# Designing a minibinder against an anti-sigma factor antagonist

The target is an anti-sigma factor antagonist from Verrucomicrobiota.

Target sequence: MSTVIDGHLDNGILRVKLDVNRMDAFAARDFKKQVDLIWSKDVKQVELDFKQVGFIDSSGVGALLGVYKRLTNTDGQVRLTSVQAPVQSVIELLRLHRIFKIEN

Starting binder: SNYEELFYKALKEFAKQYRKNRKTMTSKSQALSLAKKYQSKYFSGFSAKESNYNINFFAEVYYDLYEIKKERKARGEEDDDD

Predicted complex (target, then binder):
């Protein structure tokens, strides 16, 4: 399994760097597995660093929705940082920028 | 790539259909029906597996957006997201 994320828990915030250029079906599968390995009840918010990510498709967005849904019982946020224009466009066209907070 | 172009084309159609239908998509079955209605129009270049996955994904997003709007309305918030 190729490493897709580099993540650590920082006082309730799971800070995740996406180490792929494309969040497609293959990356999303490994992302979900690797998030499961580092997830804990102490996670209250998630920050995802998208600096390297130049493309996302429905599989990638579906993986992000999975993270969001893990947090709905805690009112936690999913925050996306360093988001490139193509990825931001996908999120906005899907009208998901209210639940995926884009902070560049 | 051809996949990226097809995906963006499908995504633009998703946005258009959401704007037209957002007030009438109040259940998972209605969201799925909307996604299926446009299957041949914007998924024609996708494999059957890819088309089926994207239809279910679009239906999920249509319904999630309805749930978000419903929660905002229940809190007394204005519906100004268009």

All structures and binding outcomes here are computed predictions, with no measured affinities behind them.

## Helices 1 and 3 of the binder

For predicted binding to the target, is the binder's Tyr8His variant an upgrade or a downgrade?

Result: A downgrade. Tyr8, in helix 1, has no steady contact, whereas histidine rests against the target's Pro86 and Val90. Meanwhile, binder Tyr3 loses its hydrogen bond and packing with target Asp57. The new contacts may come at the price of a poorer fit nearby.

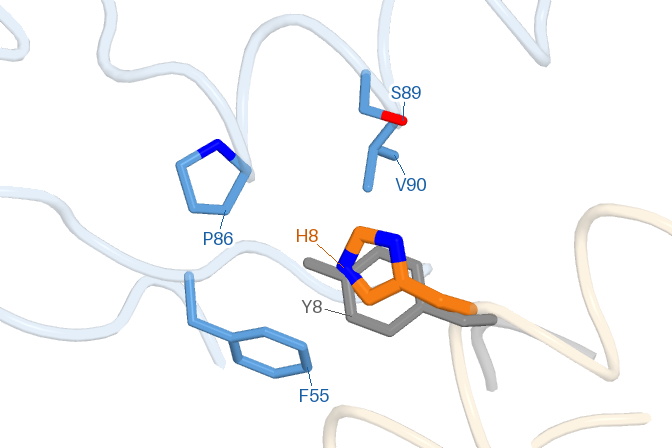
Tyr8His beside target Phe55, Pro86, Ser89 and Val90, with the old side chain gray, the new one orange and target residues blue. Only one of the repeated predictions is pictured each time, with dashes for its possible hydrogen bonds; some don't hold up in repeat predictions, and the text doesn't count them.

If we swap in Phe57Met/Leu65Gln/Asp80Ser, is the binder predicted to hold the target any differently?

Result: Yes, it loses much of its hold. In helix 3, Phe57 lies against the target's Ser58, Val61 and Leu94, while methionine reaches only Ser58. Gln65 adds hydrogen bonds to the backbone of target Leu94 and Arg95, but Ser80, in the tail, gives up a salt bridge to target Arg98. No single swap can be blamed.

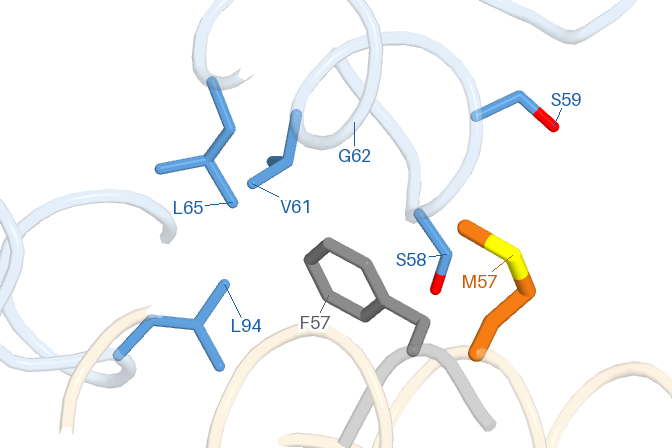
Phe57Met near target Ser58, Val61 and Leu94.

What is the expected affinity change for Tyr3His/Phe58Tyr?

Result: A large decrease. Before the swaps, binder Tyr3 engages the target's Phe55 and Asp57, and binder Phe58 grazes target Leu94. The variant cannot be placed on the target with confidence, so there are no reliable new contacts to interpret.

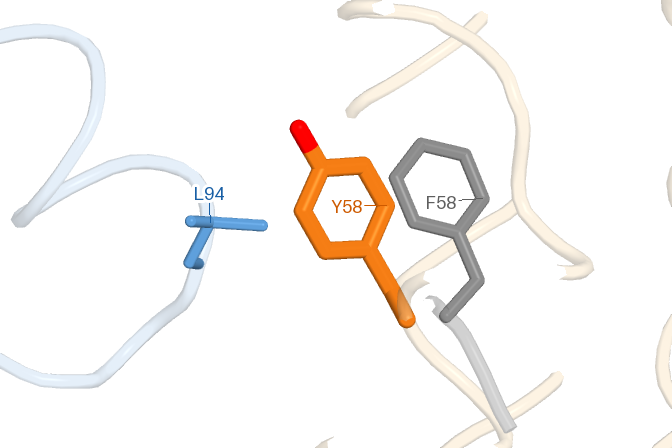
Phe58Tyr near target Leu94.

Is Tyr8Arg/Tyr53Trp a predicted upgrade or downgrade?

Result: A large downgrade. Arg8 only brushes target Pro86. In helix 3, the bulkier Trp53 lies against the target's Ala25 and Ser59, where tyrosine meets Ser58 and Ser59. Binder Tyr3 again lets go of target Asp57, so either swap may be disturbing this end of the interface.

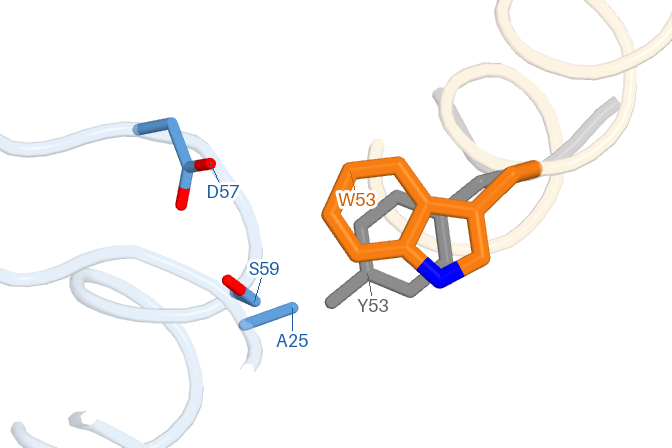
Tyr53Trp near target Ala25, Asp57 and Ser59, with the old binder laid onto the new pose.

With Phe57Ser swapped in, does the modelled hold on the target change?

Result: Yes, it holds on better. Serine keeps the contact with target Ser58 but gives up Val61 and Leu94. In helix 1, binder Lys12 now meets target Leu93, and binder Arg19 hydrogen-bonds to that residue's backbone. Removing a bulky ring may let the binder settle differently, even though Tyr3 loses target Asp57 here too. This becomes the best design so far.

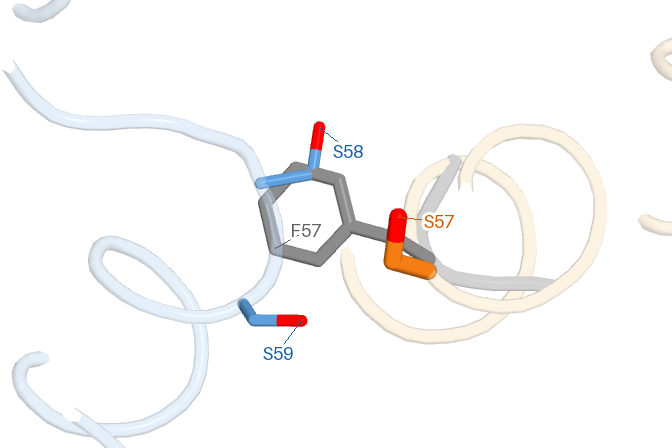
Phe57Ser beside target Ser58 and Ser59, with the old binder laid onto the new pose.

What affinity change is expected for Tyr3Asp/Ser57Phe?

Result: A large decrease. Asp3 trades packing on target Phe55 for a salt bridge with target Arg22. The restored Phe57 touches the target's Ser58, Val61 and Gly62, while binder Phe58 and Val61 come away from Ser58. This fits a preference for a small residue at 57, though the lost Tyr3 ring could also matter.

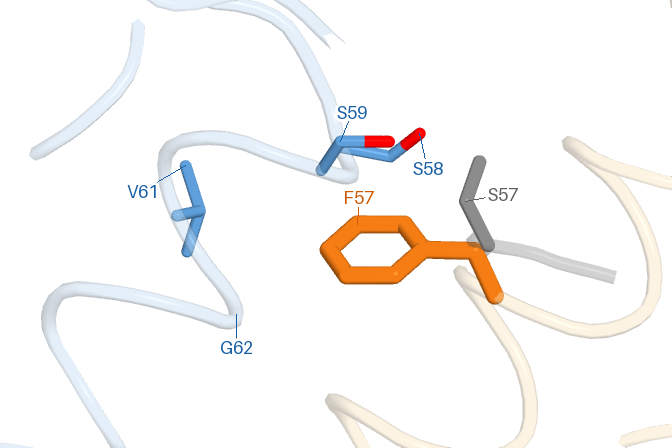
Ser57Phe beside target Ser58, Ser59, Val61 and Gly62.

## Along helix 3 and across to helix 1

For predicted binding, is Asp64Leu an upgrade or a downgrade?

Result: Neither; a sideways move. Binder Asp64 forms a salt bridge with target Lys69, whereas leucine lies against the target's Gly62 and Leu65. Binder Glu67 and Glu71 pair with that lysine instead, which may offset the loss. The best design so far keeps Asp64.

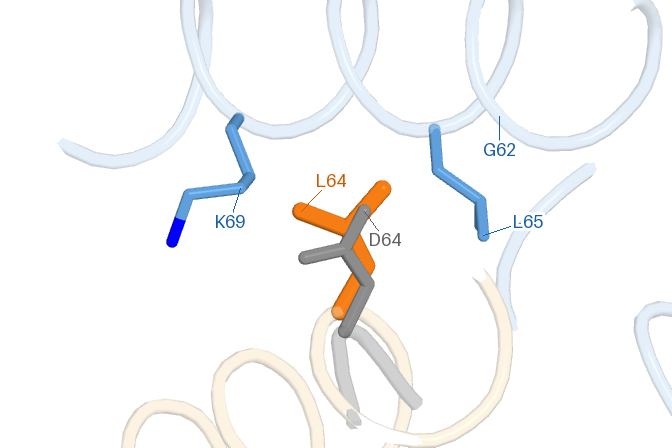
Asp64Leu near target Gly62, Leu65 and Lys69.

If we swap in Arg72Ile, is the hold predicted to differ?

Result: Yes, it is far weaker. Near the end of helix 3, Arg72 hydrogen-bonds to target Tyr68. Isoleucine packs against the target's Tyr68 and Thr72 but cannot supply that bond. Distant contacts also go, including binder Tyr3 with target Phe55, suggesting that the long polar side chain helps position the whole binder.

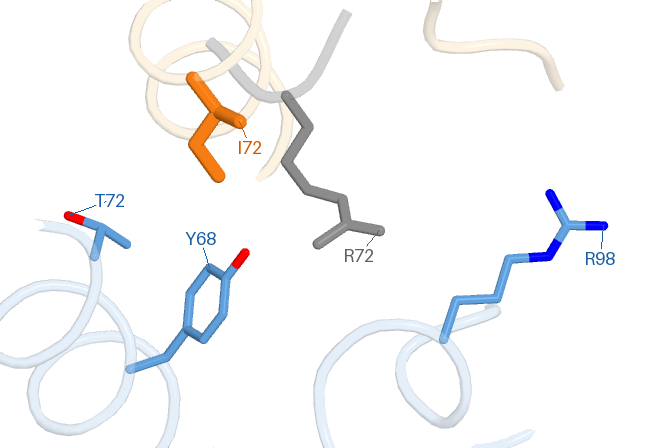
Arg72Ile near target Tyr68, Thr72 and Arg98.

What is the expected affinity change for Phe7Tyr/Ser51Ile/Lys69Arg?

Result: An increase. Tyr7 keeps the ring's packing on the target's Phe55 and Asp57 and adds hydrogen bonds to Ser58, including its backbone. Binder Lys69 only skims target Arg95, but arginine hydrogen-bonds to the backbone of Leu94 and Arg95. Position 51 has no steady contact either way. The new bonds are a plausible cause, although no swap is isolated. All three are carried into the best design so far.

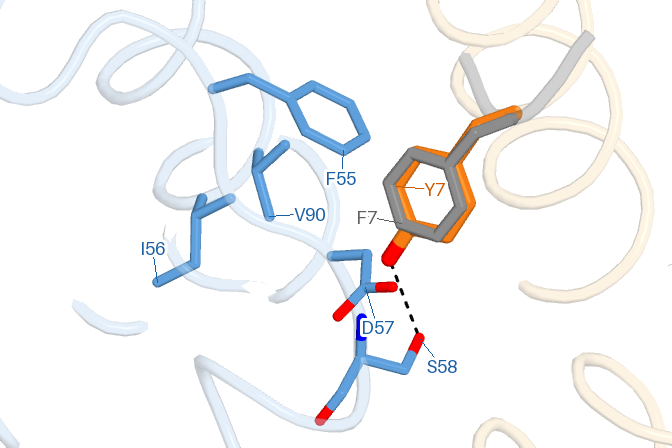
Phe7Tyr beside target Phe55, Ile56, Asp57, Ser58 and Val90.

Does Phe58Leu come out as an upgrade or a downgrade in predicted binding?

Result: A downgrade. Binder Phe58 rests on target Ser58, which leucine hardly reaches. Binder Leu65 also loses target Leu94. Leucine is still hydrophobic, so the size or shape of the ring may be what supports the packing along helix 3.

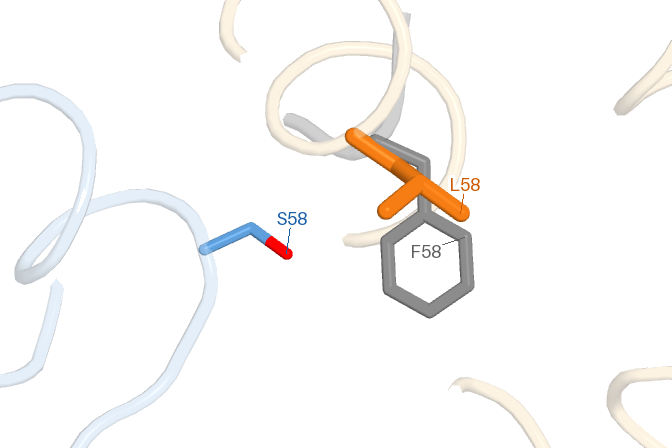
Phe58Leu beside target Ser58.

With Phe58His/Ile68Glu, does the modelled binder hold on any differently?

Result: Yes, it loses a great deal of hold. His58 still meets target Ser58. Binder Ile68 nestles among the target's Leu65, Tyr68, Lys69 and Ile99; glutamate keeps only Tyr68, adding a hydrogen bond to it and a salt bridge to Arg98. Binder Arg69 loses its bonds to the target backbone. A charge probably suits this largely hydrophobic patch poorly, but His58 may share the blame.

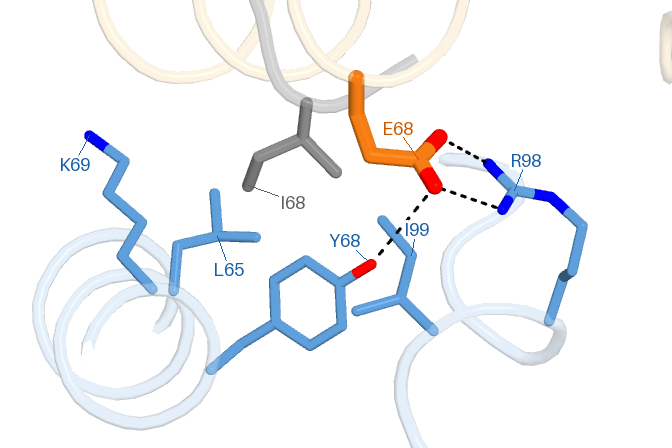
Ile68Glu among target Leu65, Tyr68, Lys69, Arg98 and Ile99.

## Contacts around the target's Ser58, Phe55 and Arg95

How is affinity expected to change with Arg19Ile/Ser57Val/Glu78Lys?

Result: It decreases. Ile19 packs against target Arg95, removing a close pairing of positive charges. Val57 adds target Ser59 to its contact with Ser58. In the tail, Lys78 abandons glutamate's salt bridge to target Arg98. That loss, or extra bulk at 57, may outweigh any relief at 19.

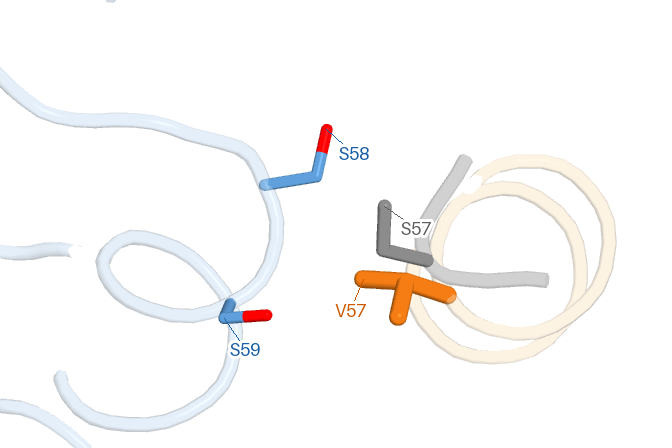
Ser57Val beside target Ser58 and Ser59.

Is Phe58Tyr/Tyr62Gln predicted to be an upgrade or a downgrade?

Result: A downgrade. Tyr58 makes only glancing contact with the target's Ser58 and Leu94, where phenylalanine sits against Ser58. Binder Tyr62 packs on target Leu94, which glutamine scarcely reaches, and binder Leu65 loses it too. Leaving this leucine less covered is a plausible cost of the pair.

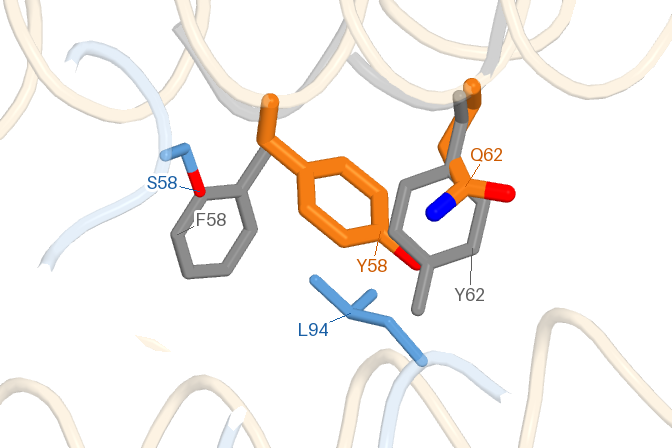
Phe58Tyr/Tyr62Gln near target Ser58 and Leu94.

If we swap in Tyr3Glu, does the predicted hold change?

Result: Yes, it weakens greatly. Binder Tyr3 lies against target Phe55, while glutamate finds no steady partner. Binder Ser57 gains hydrogen bonds to the target's Ser58 and Ser59, apparently without making up the loss. Together with the histidine and aspartate variants, this lone swap suggests that position 3 needs a large ring.

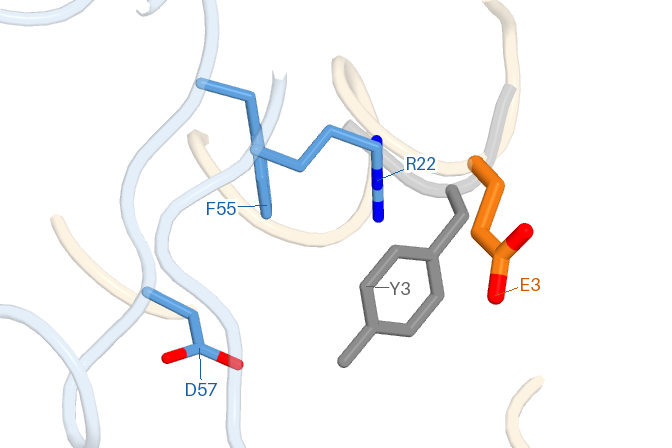
Tyr3Glu near target Arg22, Phe55 and Asp57.

What is the expected affinity change for Arg19Gln/Phe58Gln/Arg69Gln?

Result: A large decrease. Gln19 replaces a like-charge encounter with packing on target Arg95. However, Gln58 only grazes target Ser58, and Gln69 loses arginine's hydrogen bonds to the backbone of target Leu94 and Arg95. Glutamine can donate such bonds but may be too short here. The separate costs remain unknown.

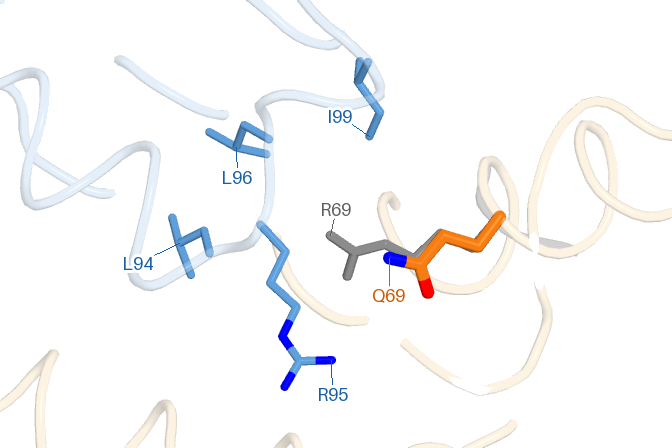
Arg69Gln near target Leu94, Arg95, Leu96 and Ile99.

For predicted binding, is Phe58Glu an upgrade or a downgrade?

Result: A large downgrade. Glutamate all but loses the ring's contact with target Ser58. Binder Tyr53 also leaves target Asp57, and binder Leu65 leaves target Leu94. The drop exceeds that for leucine, perhaps because it adds a charge to a hydrophobic position as well as removing the ring.

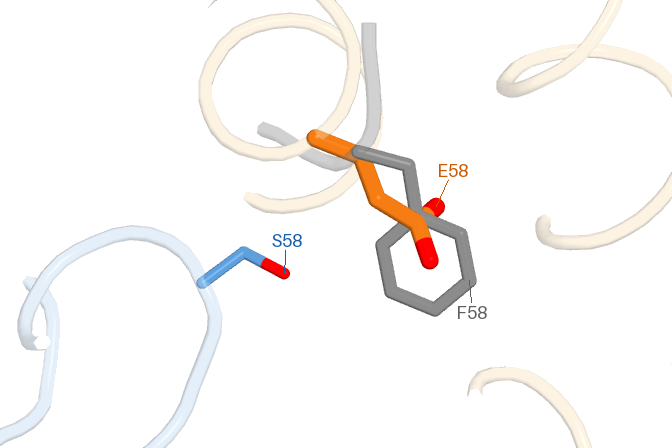
Phe58Glu beside target Ser58.

With Arg19Phe/Tyr62Phe swapped in, is the hold expected to differ?

Result: Yes, it holds on better. Phe19 packs against target Arg95 instead of confronting it with another positive charge, although binder Arg22 now lies near that arginine. Phe62 keeps tyrosine's packing on target Leu94 without the hydroxyl. An aromatic face suits an arginine partner, but either swap could supply the gain. Both join the best design so far.

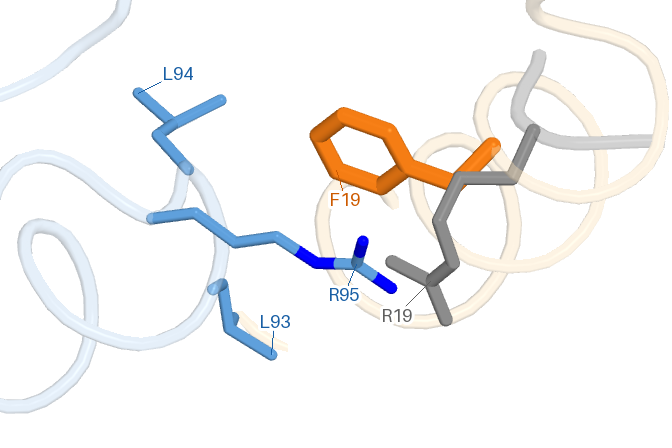
Arg19Phe beside target Leu93, Leu94 and Arg95.

## Helix 3 opposite the target's Lys69

What affinity change is expected for Phe58Leu/Asp64Leu?

Result: A decrease. Leu58 packs on target Ser58, which phenylalanine now only brushes. Leu64 exchanges the salt bridge to target Lys69 for packing on the target's Gly62, Leu65 and Lys69. Binder Phe62 and Leu65 both lose target Leu94, so the local gains seem to cost packing elsewhere.

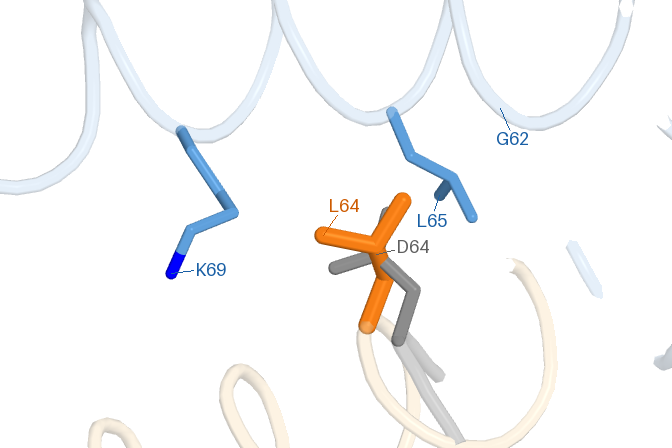
Asp64Leu beside target Gly62, Leu65 and Lys69.

Is Asp64Leu alone, on the best design so far, a predicted upgrade or downgrade?

Result: A downgrade. Leucine touches target Leu65 but gives up the salt bridge with target Lys69. Unlike in the earlier, neutral test, binder Glu67 and Glu71 gain no bridges to that lysine. The cost of this swap may depend on whether neighbors can take over.

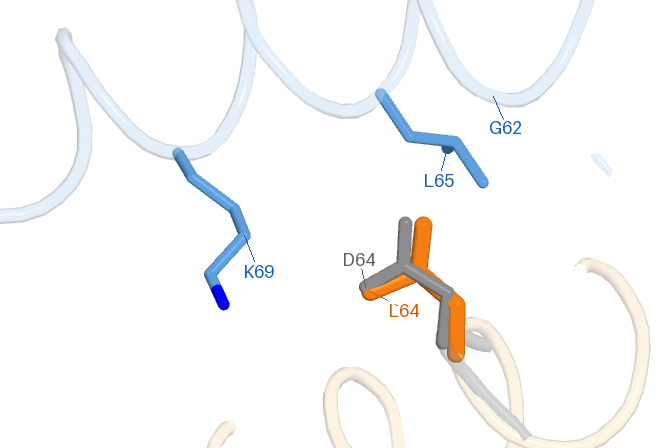
Asp64Leu near target Gly62, Leu65 and Lys69.

## The complete interface

The best design overall is the Arg19Phe/Tyr62Phe variant, which carries Phe7Tyr/Arg19Phe/Ser51Ile/Phe57Ser/Tyr62Phe/Lys69Arg relative to the start. It is predicted to bind far better than the starting design, and its interface is modelled with confidence.

Final binder: SNYEELYYKALKEFAKQYFKNRKTMTSKSQALSLAKKYQSKYFSGFSAKEINYNINSFAEVFYDLYEIRKERKARGEEDDDD

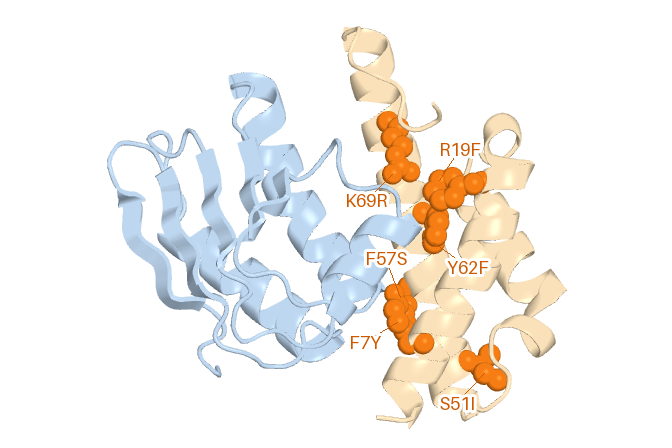
The whole final complex, with the target pale blue, the binder pale orange and side chains that differ from the start as orange spheres.

The predictions favor hydrophobic cover for the target's Leu93, Leu94 and Leu96, supplied by binder Leu11, Phe62 and Leu65, with Ile68 in the patch around target Tyr68 and Ile99. Near the target's Phe55 to Ser59, they favor tyrosine at binder positions 3, 7 and 53, a small serine at 57 and phenylalanine at 58. Tyr3 and Phe58 seem to matter more than their sparse final contacts suggest.

Around this packing, they favor polar groups with specific partners: binder Asp64 for target Lys69, Arg69 for the backbone of target Leu94 and Arg95, Arg72 for target Tyr68, and an acidic tail for target Arg95 and Arg98. Phenylalanine at binder 19 appears to suit target Arg95. The support at 7, 19, 53, 62, 65, 68, 69 and the tail comes only from combined swaps, and Leu11 is untested.

The predictions argue against acidic residues at binder 3, 58 and probably 68, bulk at 57, replacing Tyr8, and trading the polar contacts at 64 or 72 for hydrophobic ones.